# Designing an antibody against an integron gene cassette protein

The target is a bacterial integron gene cassette protein: MAKLINSLHDWKSASFTQTLKNEISSLESGTVPLDKGISQGGYVDDSNLATTVLHVADDERAIHARVGIFFTEIVGSCGCGAEPMPQNAYCEILISIDKTSAEAEFEVIPD

The starting antibody Fv, numbered sequentially along each chain: VH: QVQLVQSGAEVKKPGASVKVSCKASGYTNDDYPMHWVRQAPGQGLEWMGYILPYSGFAKYNEKFRGKATMTSDTSASTAYMELSSLRSDDTAVYYCARDDDEGDLFAYWGQGTTVTVSS VL: DIVMTQSPSTLSASVGDRVTITCKASQDILNALAWYQQKPGKAPKLLISDAKNLQSGVPSRFSGSGSGTEFTLTISSLQPDDFATYFCQQDFISPLTFGQGTKLEIK

The two are predicted to dock like this:
């Protein structure tokens, strides 16, 4: 379970948005479920993410951030062995940060 | 500080297309979404989608997929929305709107562009 | 899609009245709700963000309350400048959606 400790510490400060972007970019590969955001049947390359914070809300238990994430989808043609092609990809993800533990849950928002 | 200035009113015939511009002054279009919102005469507001100017990536409300095309020119600090295959029910005021740095959606609005589609 | 339902659709009131406009979301949107004022021929103006946060330059007679699924906009003492149409809008998830509007008319 990933933790967004720095983002939780910066909650309610002017730096929260930038801290969240930076912390997401630092997550281990595979932490964000970007495979649910692919559109061409390819594979996720999350080695170089870019994040846009679209909205932030909260309740007593958690911070909820809606973010847009740019990543790479590696697309092979129809399984016939053609050279993989990197494609720019984007999806919106809802991030829930537990205010007690800093544990983060990620959910791809359906198109 | 930030101002959004849209292109002037347009009168079009059915089947034509129109491209509305939204120029930002006092700010660049990178990293902040530029939204498009329509309002038919006497009606409420409908969100059409946003463009991320830096990347050029656009997310559309499904209702407008295929009708609207959003683009940007970051060197001109201008966002564009093109409507194709115009019909009379595309007659509306079209607004661009932009978030502020604090995540307040639609803190800044263009003055609106009236598009009239009549035969 | 999250449906935003405003009530009433039209409200007649006099200068000095306290008025309340209600907005109901079809699902929990936490505090992710904005209120806009729109006068004829003008762009909407953001009044309140995140359910309760009054925007700079907006008179203190405007206030927002609520969370989750039910929200209110209150004008404590109606002024002539306040006759307009009011919209709520959720910004929790895409597609972003507006209420149908409440037209506030002079009695």
């Amino acid at each position: 379970m990933a933790k967004l400790i720095n983002s939780l510490h910066d909650w309610k400060s002017a730096s929260f948005t930038q801290t969240l972007k930076n912390e997401i970019s630092s997550l281990e590969s595979g932490t964000v479920p970007l495979d649910k955001g692919i559109s061409q049947g390819g594979y996720v390359d999350d080695s170089n993410l870019a994040t846009t914070v679209l909205h932030v809300a909260d309740d007593e238990r958690a911070i909820h951030a809606r973010v847009g994430i740019f990543f790479t989808e590696i697309v092979g043609s129809c399984g016939c062995g053609a050279e993989p092609m990197p494609q720019n990809a984007y999806c919106e993800i809802l991030i829930s940060i537990d205010k007690t533990s800093a544990e983060a849950e990620f959910e791809v928002i359906p198109d | 500080q930030v101002q959004l200035v849209q292109s002037g009113a347009e009168v079009k015939k059915p089947g034509a297309s129109v491209k509305v511009s939204c120029k930002a002054s006092g700010y660049t279009n990178d990293d902040y979404p530029m939204h498009w919102v329509r309002q038919a005469p006497g009606q409420g507001l409908e969100w059409m989608g946003y463009i991320l100017p830096y990347s050029g990536f656009a997310k559309y409300n499904e209702k407008f997929r295929g009708k609207a095309t959003m683009t940007s020119d970051t060197s001109a600090s201008t966002a564009y929305m093109e409507l194709s295959s115009l019909r009379s029910d595309d007659t509306a005021v079209y607004y661009c709107a932009r978030d502020d740095d604090e995540g307040d959606l639609f803190a800044y609005w263009g003055q609106g562009t009236t598009v009239t589609v009549s035969s | 899609d999250i449906v935003m339902t405003q009530s009433p659709s039209t409200l007649s009131a006099s200068v000095g009245d306290r008025v309340t406009i209600t907005c109901k979301a079809s699902q929990d949107i936490l505090n992710a709700l904005a209120w806009y004022q729109q006068k004829p021929g003008k762009a909407p103006k953001l009044l309140i963000s995140d359910a309760k946060n009054l925007q700079s330059g907006v008179p203190s007679r405007f206030s927002g309350s609520g969370s989750g699924t039910e929200f209110t906009l209150t004008i404590s003492s109606l002024q002539p400048d306040d006759f307009a149409t009011y919209f709520c809008q959720q910004d929790f998830i895409s597609p972003l959606t507006f209420g149908q509007g409440t037209k506030l008319e002079i009695k």

All structures and binding effects here are computed, not measured.

## Light-chain F92W and S94N

Light-chain F92 touches target L94 and makes a backbone hydrogen bond to target R66, while S94 hydrogen-bonds to target E92. Should F92W with S94N be avoided?

Yes, predicted binding drops, so the starting design remains the reference. Both new residues keep the old contacts, leaving the loss unexplained.

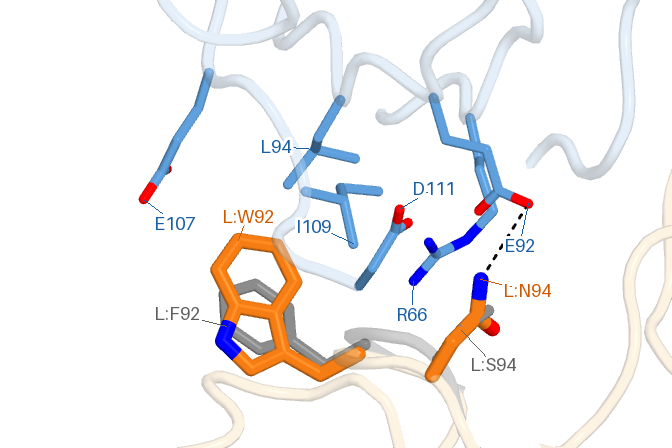
Light-chain F92W and S94N near target R66, E92 and L94, with old side chains gray, new ones orange and target residues blue. Each close-up shows one of several predicted models, with close polar atoms joined by dashes; the description keeps to bonds found in a majority of the models.

## Heavy-chain S55V, F57M and D99I; light-chain D91E

Heavy-chain S55 grazes target F70, F57 rests against target F70 and Y90, and D99 grazes target L54. Light-chain D91 hydrogen-bonds to target H55 and R66. What is the net effect of these four mutations?

A predicted loss. The pose shifts: V55 meets target F70, M57 keeps its partners, and I99 reaches target V53 and L54. Light-chain E91 loses target R66 and F92 loses target L94, which may outweigh the added contacts.

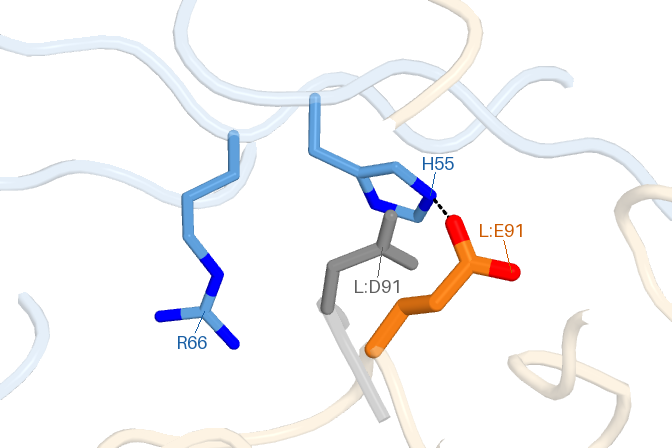
Light-chain D91E near target H55 and R66.

## Heavy-chain Y50W; light-chain S94T

Heavy-chain Y50 touches target L54 and hydrogen-bonds to target Y90 and E92. Light-chain S94 also bonds to E92. If the binder carried Y50W and S94T, would binding strengthen?

No, it is predicted to weaken sharply. W50 lies against target L54 and Y90, but all three hydrogen bonds vanish. Tryptophan, bulkier and lacking a hydroxyl, probably suits this polar spot poorly.

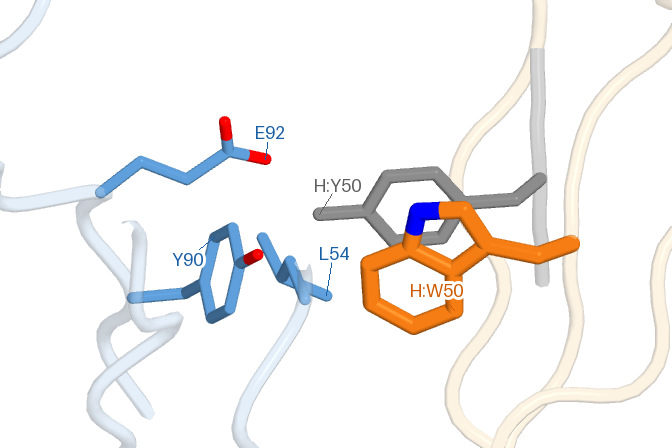
Heavy-chain Y50W near target L54, Y90 and E92.

## Heavy-chain F57L; light-chain F92S

Heavy-chain F57 sits against target F70 and Y90, and light-chain F92 against target L94. In which direction do F57L and F92S push binding?

Steeply downward, in the prediction. No reliable pose emerges, so the new contacts are unknown. One or both aromatic rings may help seat the antibody.

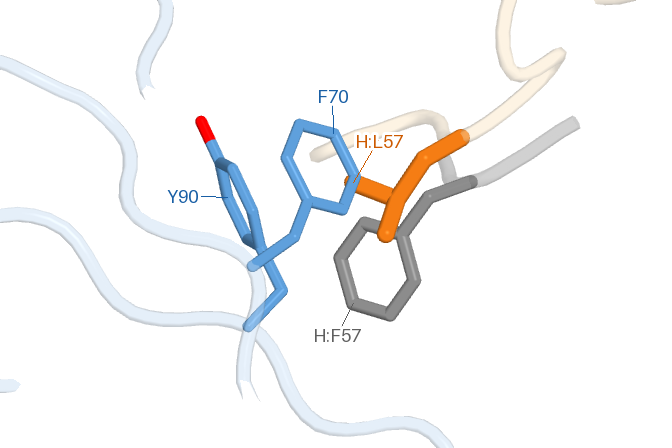
Heavy-chain F57L with target F70 and Y90.

## Heavy-chain Y32V and S55K

Heavy-chain Y32 has no lasting target contact, and S55 only brushes target F70. Relative to the reference, is the variant with Y32V and S55K tighter or looser?

Tighter, as modelled, and it becomes the reference. K55 lies against target F70, perhaps using its long hydrocarbon stem, and heavy-chain Y50 settles against target E92. V32 makes no stable contact but could help indirectly.

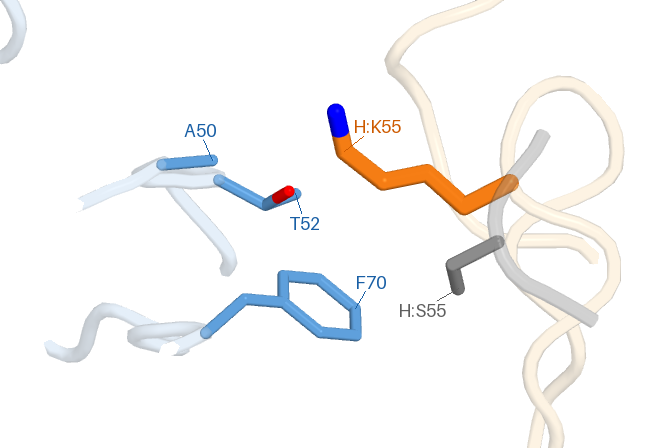
Heavy-chain S55K near target T52 and F70.

## Light-chain L30F and I93V

Light-chain L30 touches target H64, and I93 touches target I109. Would L30F with I93V be a gain or a loss?

Neither, by prediction, so the reference stands. F30 adds target D59, V93 keeps its partner, and light-chain N31 reaches target A57 and D58. Looser packing of heavy-chain Y50 against target E92 may offset these additions.

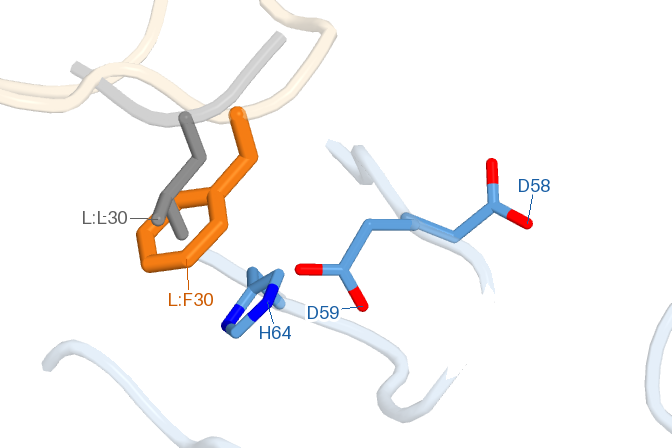
Light-chain L30F near target D58, D59 and H64.

## Light-chain L30Y and A32I

Light-chain L30 rests against target H64, while A32 has no consistent partner. Should L30Y with A32I be avoided?

No, the pair boosts predicted binding and joins the reference. Y30 keeps target H64, and I32 reaches target A57, plausibly filling space that alanine leaves empty.

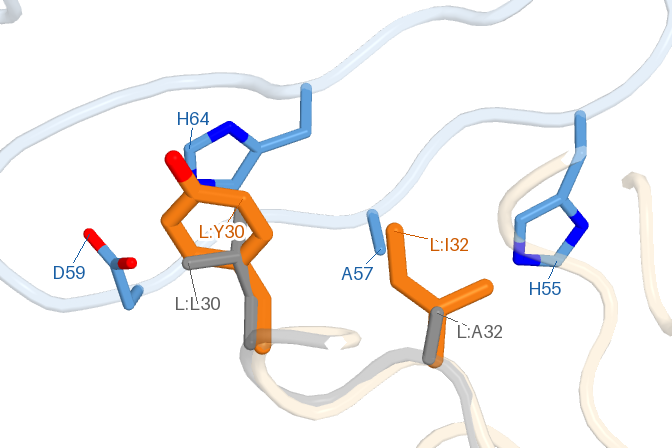
Light-chain L30Y and A32I near target H55, A57 and H64.

## Heavy-chain D31R; light-chain F92Y

Heavy-chain D31 forms a salt bridge with target K21, and light-chain F92 touches target L94. What is the net effect of D31R with F92Y?

A large predicted loss. Y92 keeps its contact, but R31 trades the salt bridge for a backbone hydrogen bond to target T52, and heavy-chain K55 leaves target F70. Reversing the charge near a lysine is the likelier cause.

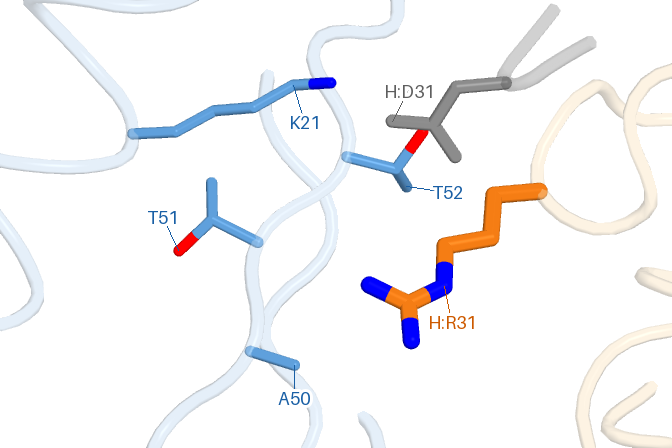
Heavy-chain D31R near target K21 and T52.

## Heavy-chain D31E, D100L and F106I; light-chain S94T

Heavy-chain D31 pairs with target K21, while D100 and F106 lack stable target contacts. Light-chain S94 hydrogen-bonds to target R66 and E92. With these four mutations, would binding get stronger?

Yes, it is predicted to, and this variant becomes the reference. E31 keeps the salt bridge, and T94 loses target R66 but both bonds to and presses against target E92. Heavy-chain E102 adds a second bridge to K21, and heavy-chain Y54 bonds to target T52. L100 and I106 still lack partners but may reposition the loop carrying E102.

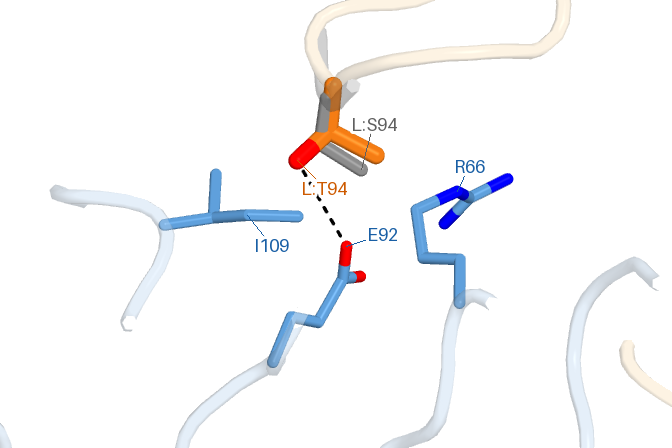
Light-chain S94T near target R66 and E92.

## Heavy-chain L52Q, K59R and D104V; light-chain D91Y

Heavy-chain L52 touches target T52, F70 and Y90, K59 bridges to target D111, and D104 skims target L54 and H55. Light-chain D91 holds target H55 and R66. Which way do these mutations push binding?

Far downward, as computed. Q52 bonds to target Y90 and V104 to the backbone of target L54, but Y91 gives up aspartate's hydrogen bonds and salt bridge. R59 bridges to target E92 instead, approaching the target's like-charged R66. Disrupted charge pairing probably outweighs the new bonds.

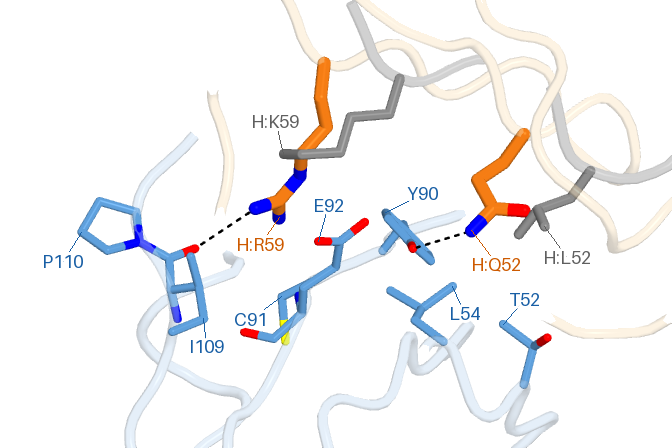
Heavy-chain K59R and L52Q near target T52, Y90, E92 and I109.

## Light-chain N31W and T94F

Light-chain N31 hydrogen-bonds to the backbone of target D58, and T94 to target E92. Do N31W and T94F make a tighter or looser binder?

Much looser, by prediction. W31 spreads over target A57, D58, D59 and H64, and F94 over target L54, R66 and E92, but both hydrogen bonds disappear. Covering charged groups with large rings is likely costly.

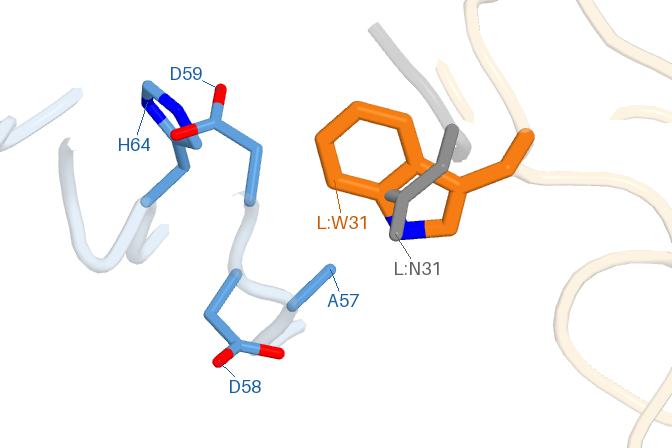
Light-chain N31W near target A57, D58, D59 and H64.

## Heavy-chain L105I; light-chain Y30F

Heavy-chain L105 leans on target H55, and light-chain Y30 on target H64. Would L105I with Y30F be a gain or a loss?

Neither is predicted, and the reference stays. I105 largely withdraws from target H55, while F30 keeps target H64, suggesting that this tyrosine's hydroxyl matters little.

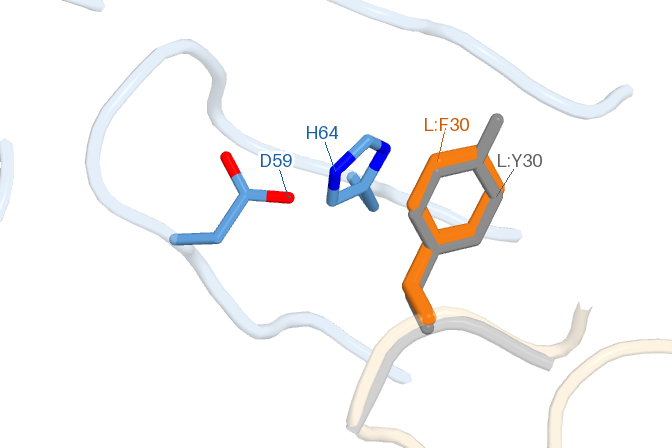
Light-chain Y30F near target D59 and H64.

## Heavy-chain Y50F; light-chain T94I

Heavy-chain Y50 hydrogen-bonds to target Y90 and E92, and light-chain T94 also bonds to E92. Should Y50F with T94I be avoided?

Yes, predicted binding falls steeply. Both hydroxyls are gone, and the new residues merely brush the target. Leaving E92's carboxylate without these donors is a likely cause, though neither mutation is tested alone.

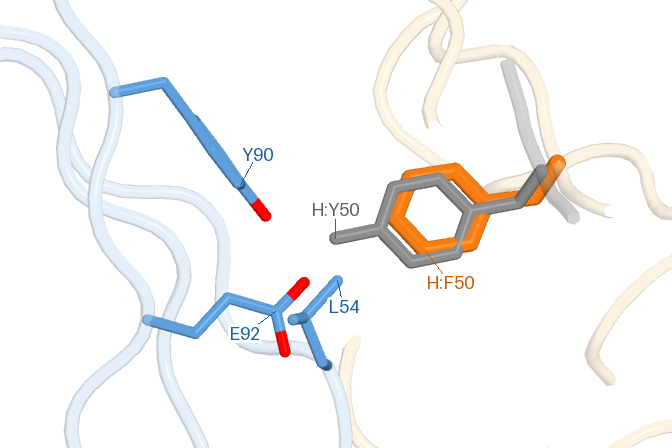
Heavy-chain Y50F near target L54, Y90 and E92.

## Light-chain Y30R, I32S, I93V and T94A

Light-chain Y30 touches target H64, I32 target H55 and A57, and I93 target L94 and I109. T94 bonds to target E92. What is the net effect of these four mutations?

Essentially none is predicted, so the reference holds. R30 keeps target H64 and V93 keeps target I109, while S32 and A94 scarcely reach the target. Position 94's hydrogen bond seems dispensable with heavy-chain Y50 present. The contacts do not explain why the other losses cost so little.

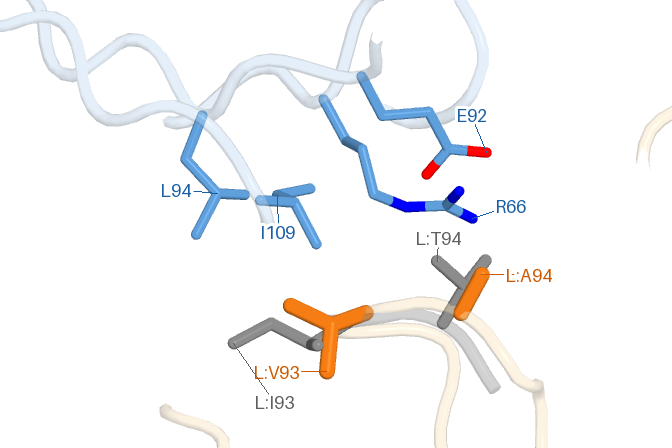
Light-chain I93V and T94A near target E92, L94 and I109.

## Heavy-chain K55M; light-chain F92Y

Heavy-chain K55 lies against target F70, and light-chain F92 contacts target R66 and L94. If the binder carried K55M and F92Y, would binding strengthen?

No, predicted binding stays about the same, and neither mutation is kept. The contacts persist, suggesting that reach matters more than charge at position 55. Tolerance of F92Y here also points toward heavy-chain D31R in the earlier loss.

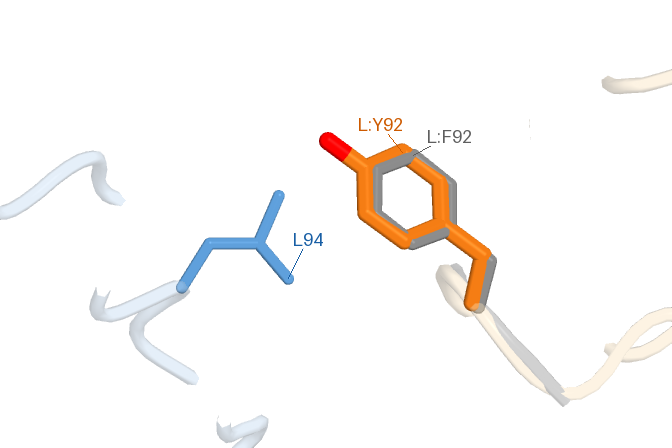
Light-chain F92Y near target L94.

## The final design

The best design carries heavy-chain D31E, Y32V, S55K, D100L and F106I with light-chain L30Y, A32I and S94T. It is predicted to bind far better than the start, through a confidently modelled interface.

Its sequence: VH: QVQLVQSGAEVKKPGASVKVSCKASGYTNDEVPMHWVRQAPGQGLEWMGYILPYKGFAKYNEKFRGKATMTSDTSASTAYMELSSLRSDDTAVYYCARDLDEGDLIAYWGQGTTVTVSS VL: DIVMTQSPSTLSASVGDRVTITCKASQDIYNILAWYQQKPGKAPKLLISDAKNLQSGVPSRFSGSGSGTEFTLTISSLQPDDFATYFCQQDFITPLTFGQGTKLEIK

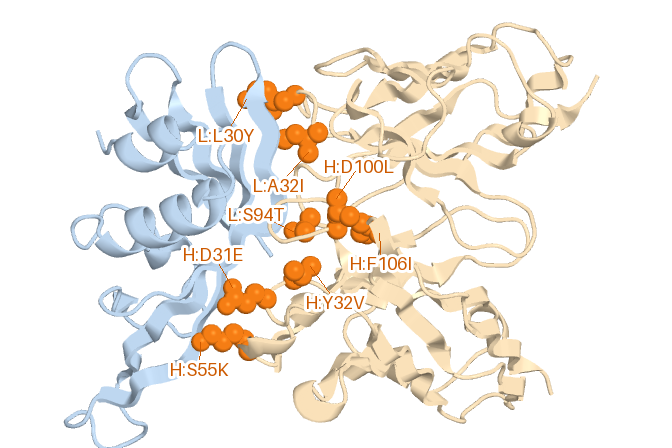
The final complex, with the target pale blue, the binder pale orange and mutated side chains as orange spheres.

## What this target wants

On the heavy chain, the predictions favor tyrosine at 50, bonding to target Y90 and E92. Around target F70 they favor leucine at 52, a long side chain at 55 and an aromatic ring at 57. Acidic residues at 31 and 102 complement target K21, and lysine at 59 complements target D111.

On the light chain, they favor aspartate at 91 for target H55 and R66, phenylalanine or tyrosine at 92, and a small residue at 94. Positions 30, 32 and 93 appear more forgiving.

Since mutations always come in groups here, these preferences are inferences. The predictions argue against reversing the charge facing target K21, removing both hydroxyls beside target E92, or trading polar partners for bulky rings.